Q: What surface does this 83-residue minibinder cover on its target, an HU family DNA-binding protein from Mitsuokella?

Target: MVAASLSIINHPRTIEVKPMEQKTYGLPELTAEIAKQAEVSKKDAERVIKALVSFTKETVGEGNQVRIIGFGTFKKHHAEARKGHNPQNGETIDIPAIDRLMFDSKVRY

Starting binder: DEYEEVEEIENSLEKIDDELHDKMPSKLRDQMAELGILITMIFAMRKYGFALKVQRNFIKFLKKKAKKFNKAFEEFLKELARQ

A model of the two together, with the target as the first chain:
């Protein structure tokens, strides 16, 4: 466990940024891991994942929140109407107000 | 019943998360988050009427992980008390 990070302040002139090797994992990889860990079929694992997504969308859509203990909370966020630009010609366009599902994470790295 | 146990685990974890989240090491917070998502999955499975065998397998998995967390959490509390 890392209780505290070594401070970059001890090396102010040379901050080495590691190249980010990003890999995106999707539903197949998540499904396989859950099926393995919970000893259920991949079909049932996939159904559970989709049920979680549906539960969250429905609950938040009704104006309620979904708290995942230790992880964060899904809630509705209202984004107000604003002005934007057409990327093809730069003309101002009206962007209407919208409600979005947002995740308020408690996770720190 | 099995859901009563799930609710007991949930209630205990909610208190820990509310009171001690920021004081726990990241590894222990990760274990708690794993339990949190499992609990949410289990309640979602009940809502959508999954076969009882599937629900029981996930509850069994939850209990196994909760046991592991409880051991790690007890060690954390002993260390905290030494401060």
């Amino acid at each position: 466990m890392v209780a505290a990070s070594l401070s970059i302040i001890n090396h102010p002139r040379t901050i080495e940024v590691k190249p980010m090797e990003q890999k995106t994992y999707g539903l197949p990889e998540l499904t396989a891991e859950i099926a393995k860990q919970a000893e259920v079929s991949k079909k049932d694992a996939e159904r559970v994942i989709k049920a979680l997504v549906s539960f969250t969308k429905e609950t938040v859509g009704e104006g309620n929140q979904v708290r995942i203990i230790g992880f964060g909370t899904f809630k509705k966020h209202h984004a107000e109407a604003r002005k934007g630009h057409n990327p093809q010609n730069g003309e101002t366009i009206d962007i209407p107000a919208i409600d979005r599902l947002m995740f308020d994470s408690k996770v720190r790295y | 019943d099995e859901y009563e146990e799930v609710e007991e685990i949930e209630n205990s974890l909610e208190k820990i998360d509310d009171e001690l989240h920021d004081k726990m090491p990241s590894k222990l917070r990760d274990q708690m988050a794993e339990l949190g998502i499992l609990i949410t999955m289990i309640f979602a499975m009940r809502k959508y009427g999954f076969a009882l065998k599937v629900q029981r397998n996930f509850i069994k998995f939850l209990k196994k992980k909760a046991k592991k967390f409880n051991k790690a959490f007890e060690e954390f509390l002993k260390e905290l008390a030494r401060q």

A: It covers a largely nonpolar helical face of the target, including Ala38, Val48, Leu52 and Phe55, and a strand and loop from Arg67 to Phe71, with Lys106 nearby. All structures and effects on binding here are computed, not measured. Each trial makes replacements in the template, the best binder so far.

Q: Does p.Val54Leu reduce the binder's affinity for the target?

A: No, predicted affinity increases. Valine touches the target's Asp44, while leucine also reaches Val40, probably filling more of that nonpolar patch. This becomes the template.

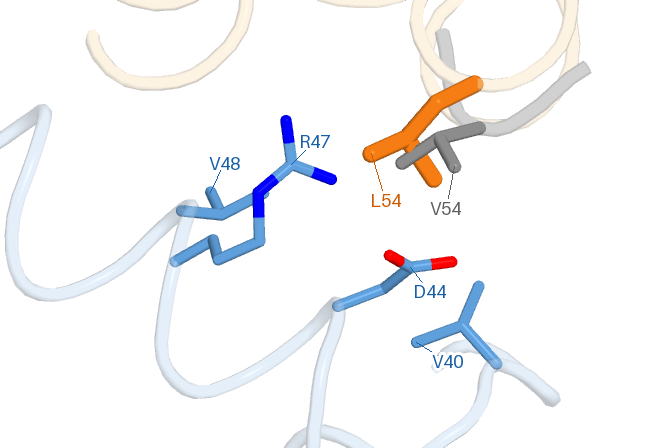
The p.Val54Leu site near target Val40 and Asp44, with the old side chain gray, the new one orange and target residues blue. In every panel, a dashed line is a polar contact in that particular model; a bond that most other predictions lack is treated as absent in the text.

Q: What happens to binding if we go with p.Glu14Thr, p.His21Tyr and p.Ala33Phe?

A: Predicted binding gets much weaker. The original residues lie against the target's Ile69, Gly70 and Lys106, but the variant cannot be placed reliably. Larger rings may crowd this surface, though no single replacement can be blamed.

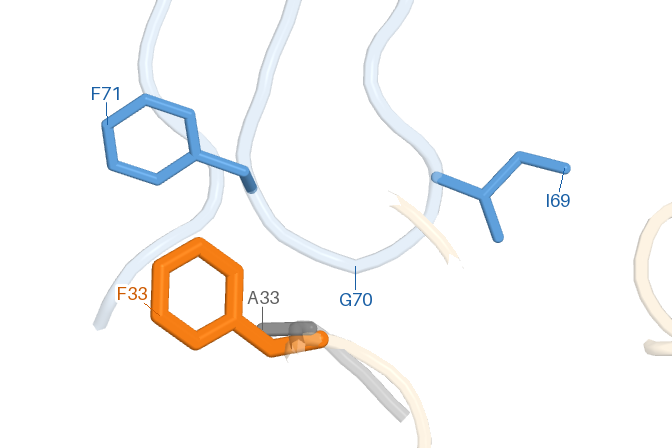
The p.Ala33Phe site with target Ile69, Gly70 and Phe71.

Q: Do p.Asp17Glu, p.Ile37Phe and p.Leu52Pro together reduce affinity?

A: No, they leave predicted affinity about as is. Glu17 keeps aspartate's salt bridge to target Arg67 but loses the one to Lys106. Phe37 adds target Phe71 to isoleucine's contacts with Leu52 and Ile68. Binder position 52 makes no lasting contact either way.

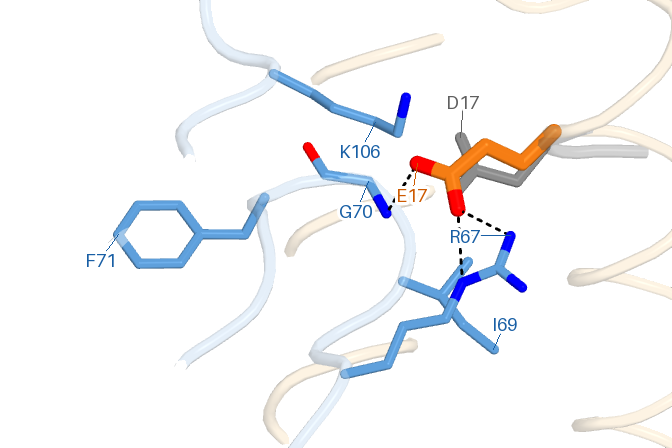
The p.Asp17Glu site with target Arg67, Ile69, Gly70 and Lys106.

Q: Evaluate the effect of p.Asp17Gln on affinity.

A: Computed affinity decreases sharply. Glutamine still touches the target's Ile69 and Lys106 and hydrogen-bonds to the Gly70 backbone, but both salt bridges disappear. That suggests the negative charge matters here.

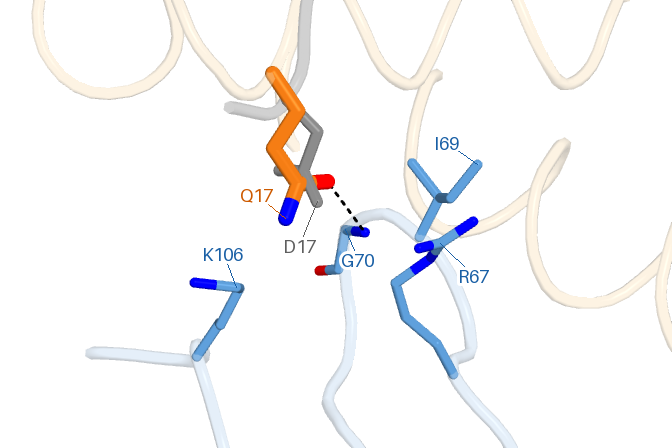
The p.Asp17Gln site with target Arg67, Ile69, Gly70 and Lys106.

Q: How would binding shift if the binder took on p.Asp30His?

A: It is not expected to shift. Neither side chain keeps in contact with the target, so the template stands.

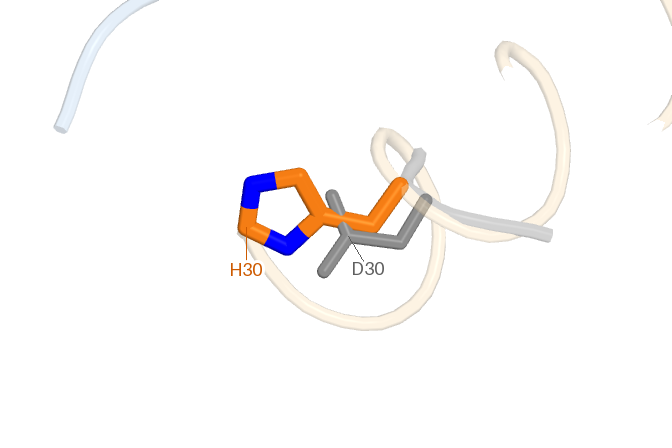
The p.Asp30His site, with no target residue near enough to draw.

Q: Does p.His21Phe reduce affinity?

A: Yes, modelled affinity decreases. Both rings rest on target Gly70 and Lys106, but the binder's Asp17 loses its links to Arg67, Ile69 and Gly70. Polar histidine may suit these charged surroundings better.

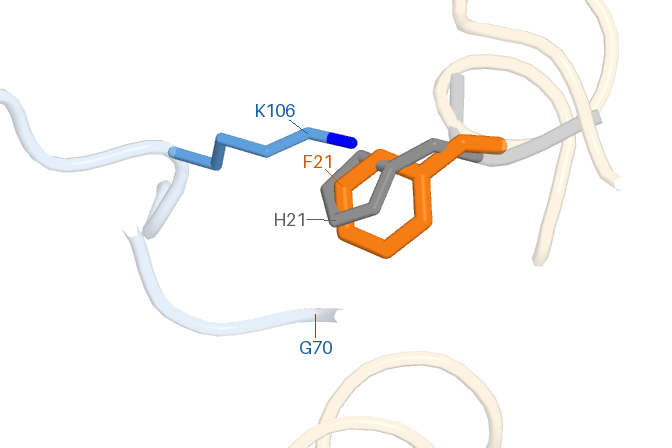
The p.His21Phe site with target Gly70 and Lys106.

Q: What happens to binding with p.Asp17Pro?

A: It is predicted to weaken greatly. All of aspartate's steady contacts vanish, and the binder's His21 leaves target Gly70 and Lys106. Proline lacks both the charge and a backbone NH, and may distort the binder's loop.

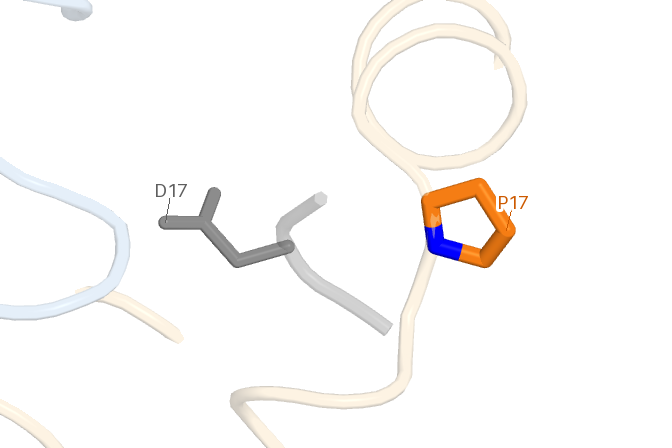
The p.Asp17Pro site, with the old binder laid onto the new pose and no target residue near enough to draw.

Q: Does p.Met41Tyr reduce affinity?

A: Yes, it reduces predicted affinity greatly. Both residues contact target Ile34, Val48 and Leu52, but the binder's Ile37 and Thr40 lose Leu52 and Phe55, respectively. A rigid ring with a hydroxyl probably fits this greasy site less well than flexible methionine.

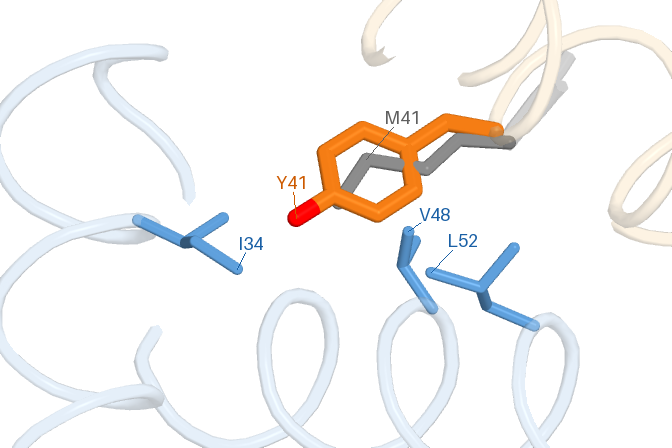
The p.Met41Tyr site with target Ile34, Val48 and Leu52.

Q: Evaluate the effect of p.Asp17Ala.

A: Computed affinity decreases. Alanine only grazes target Arg67 and Ile69 and forms no salt bridge, again pointing to charge. The contacts don't explain why it costs less than glutamine.

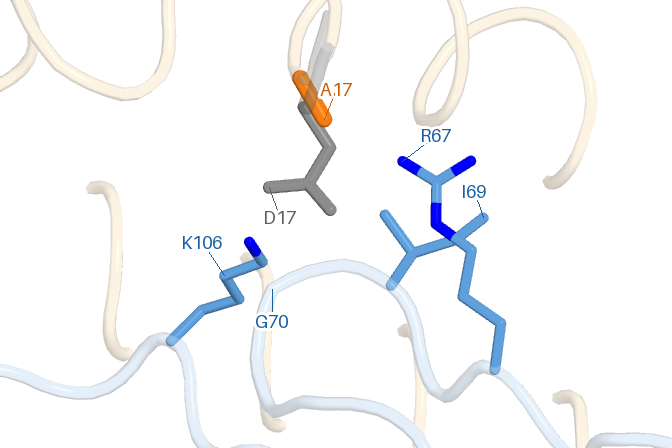
The p.Asp17Ala site with target Arg67, Ile69, Gly70 and Lys106.

Q: How would binding shift with p.Phe58Tyr?

A: It is predicted to weaken considerably. Phenylalanine nestles against target Ala38, Val40 and Val48, whereas tyrosine keeps only Val40. The added hydroxyl probably finds too little room in this nonpolar pocket.

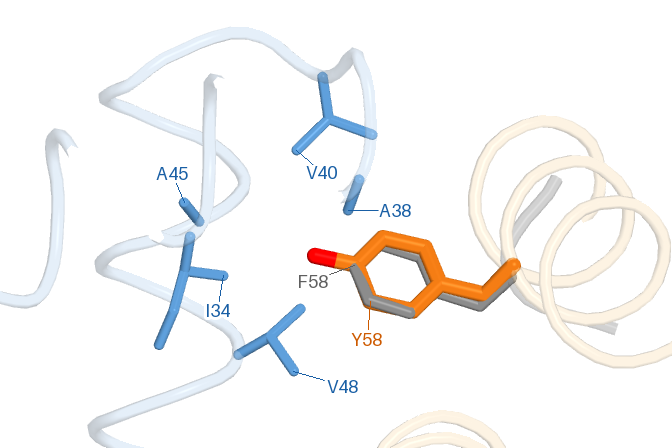
The p.Phe58Tyr site with target Ile34, Ala38, Val40 and Val48.

Q: Do p.Met32Leu, p.Ala44Val and p.Tyr48Arg reduce affinity?

A: No, predicted affinity increases. Leu32 keeps methionine's contacts with target Ile69 and Gly70. Val44 adds target Leu52 to alanine's Ala51 and Phe55. Arg48 stays against target Ser54 and Phe55, and turns tyrosine's hydrogen bond with Glu58 into a salt bridge. Fuller packing and charge pairing may both help, but neither is isolated. All three enter the template.

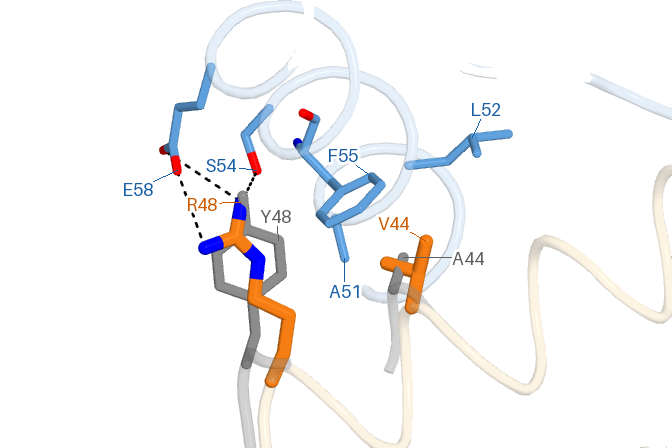
The p.Tyr48Arg and p.Ala44Val sites with target Ala51, Leu52, Ser54, Phe55 and Glu58.

Q: What happens if we go with p.Asp30His on this template?

A: Predicted binding is roughly unchanged. The position still has no lasting contact with the target.

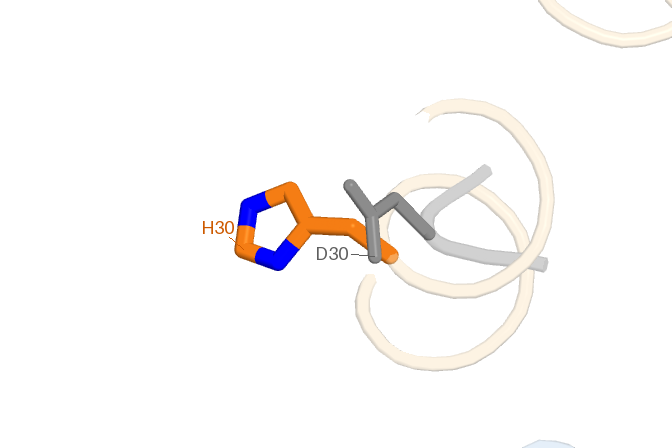
The p.Asp30His site, with no target residue within drawing range.

Q: Does p.Glu14Lys reduce affinity?

A: No, it leaves modelled affinity about as is. Glutamate's salt bridge to target Arg67 gives way to lysine resting on Ile69, so that bridge seems dispensable. The template keeps glutamate.

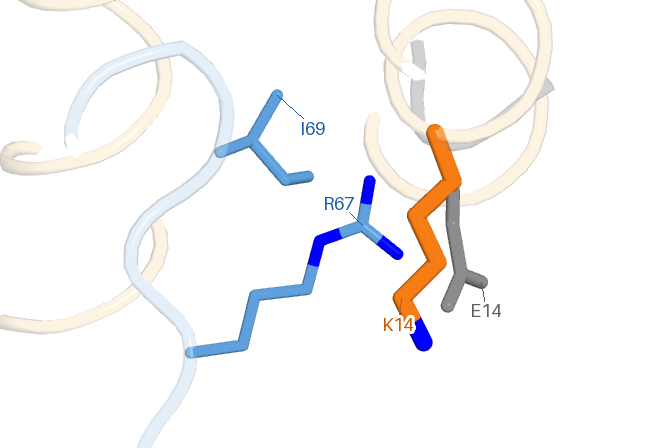
The p.Glu14Lys site with target Arg67 and Ile69.

Q: Evaluate the effect of p.Phe61Leu.

A: Computed affinity increases. Phenylalanine touches target Gln37, while leucine also meets Ala38, and the binder's Asn57 gains hydrogen bonds to the backbone of target Ala38 and Glu39. The smaller side chain may let the helix settle closer. Elsewhere, binder Asp18 pairs with target Lys106, while Asp17 loses Arg67, Ile69 and Gly70, so those links are not always essential. This becomes the template.

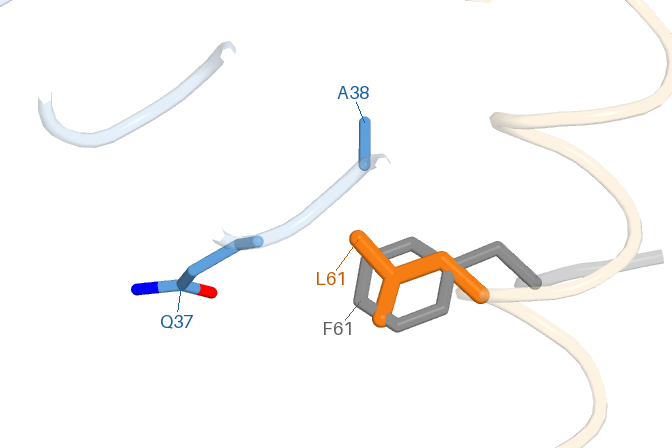
The p.Phe61Leu site with target Gln37 and Ala38.

Q: How would binding shift with p.Phe43Arg, p.Phe58Val and p.Lys65Leu?

A: It is expected to weaken greatly. Arg43 loses phenylalanine's contact with target Phe55. Val58 only brushes target Val40, where phenylalanine also reaches Ile34, Ala38 and Val48. Leu65 gives up lysine's marginal touch on target Gln37. The emptied pocket is a plausible cause, though the three effects cannot be separated.

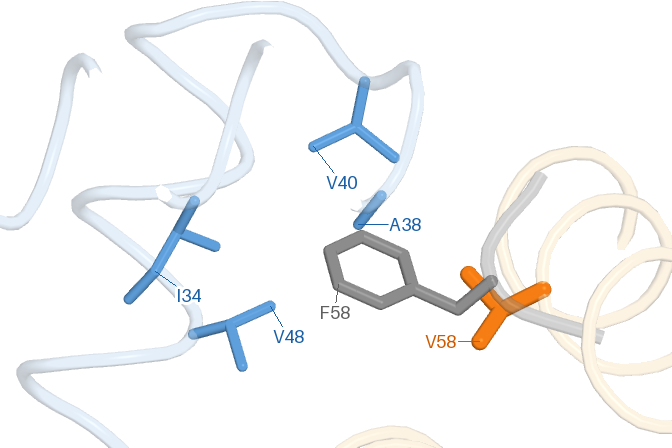
The p.Phe58Val site with target Ile34, Ala38, Val40 and Val48.

Q: Does p.Arg48Lys reduce affinity?

A: No, predicted affinity seems steady. Lysine drops arginine's contacts with target Ser54 and Phe55 but keeps the Glu58 salt bridge, suggesting that a positive charge suffices. Arginine stays.

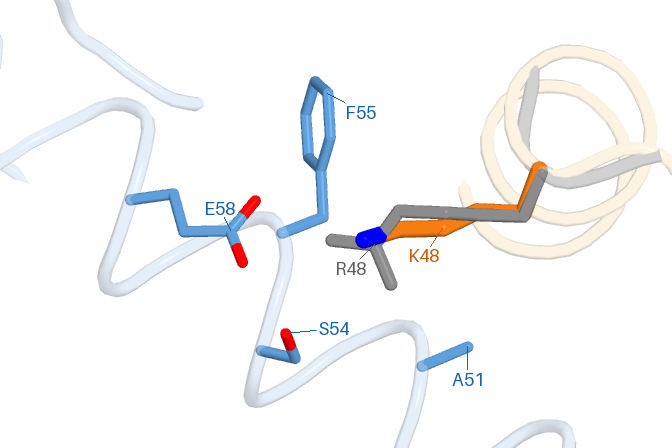
The p.Arg48Lys site with target Ser54, Phe55 and Glu58.

Q: What happens to binding with p.Leu32His?

A: Very little, by prediction. Histidine covers target Ile69 and Gly70 as leucine does, so this spot seems to tolerate some polarity.

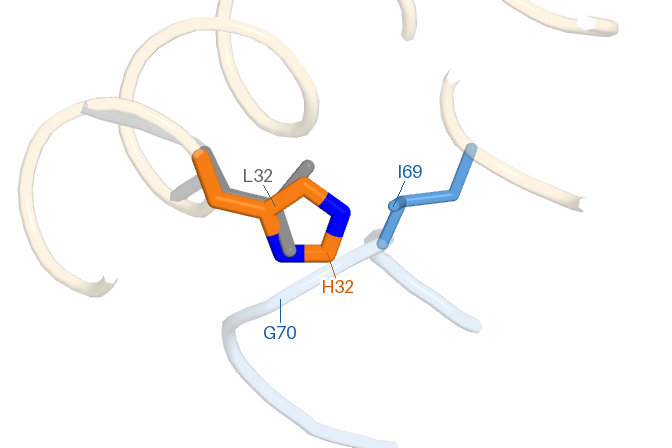
The p.Leu32His site with target Ile69 and Gly70.

Q: Does p.Phe50Tyr reduce affinity?

A: No, computed affinity stays about level. Tyrosine keeps phenylalanine's contacts with target Arg47 and Ala51 but loses Val48. This binder loop may leave the hydroxyl more room than position 58 does.

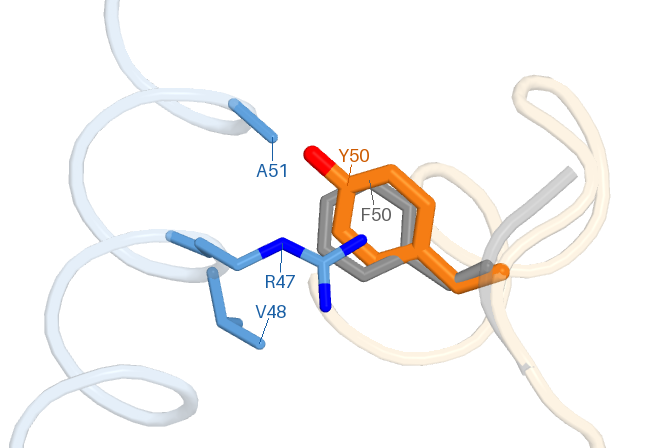
The p.Phe50Tyr site with target Arg47, Val48 and Ala51.

Q: Evaluate the effect of p.Thr40Gln.

A: There is no discernible effect on predicted affinity. Threonine touches target Ile68, and glutamine also reaches Leu52 and Val66. Placing a polar amide against nonpolar residues may offset the extra contact. The template stands.

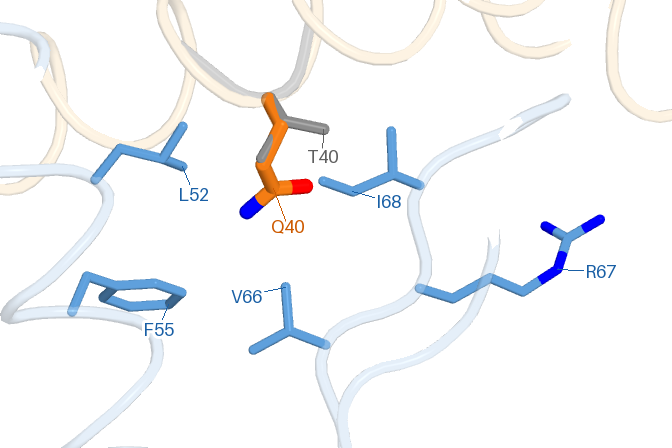
The p.Thr40Gln site with target Leu52, Val66 and Ile68.

Q: Which design is best overall?

A: The one carrying p.Val54Leu, p.Met32Leu, p.Ala44Val, p.Tyr48Arg and p.Phe61Leu. It is predicted to bind far better than the starting binder, with a confidently modelled interface.

Final binder: DEYEEVEEIENSLEKIDDELHDKMPSKLRDQLAELGILITMIFVMRKRGFALKLQRNFIKLLKKKAKKFNKAFEEFLKELARQ

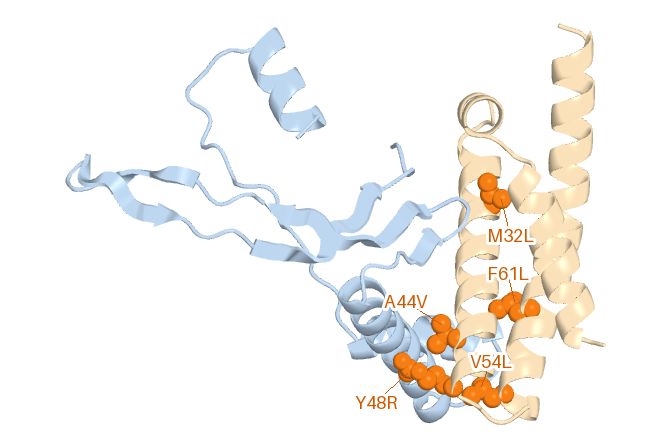
The final complex, with the target pale blue, the binder pale orange and side chains that differ from the start as orange spheres.

Q: What does this target want from a binder?

A: The predictions favor well-fitted nonpolar side chains on its helical face: the binder's Phe58 and Met41 around target Val48, and leucines at binder positions 54 and 61 beside target Val40 and Ala38. They also favor Val44 and Arg48, though only as part of a group, and lysine serves equally at 48, opposite target Glu58.

Near target Arg67 and Lys106, they favor histidine at binder position 21 and an acidic residue at 17, although that evidence comes from an earlier template and Asp17 makes no steady contact in the final model. Binder positions 14, 30, 32, 40 and 50 tolerate the single replacements tried. The predictions argue against tyrosine at 41 or 58, phenylalanine at 21, and glutamine, alanine or proline at 17.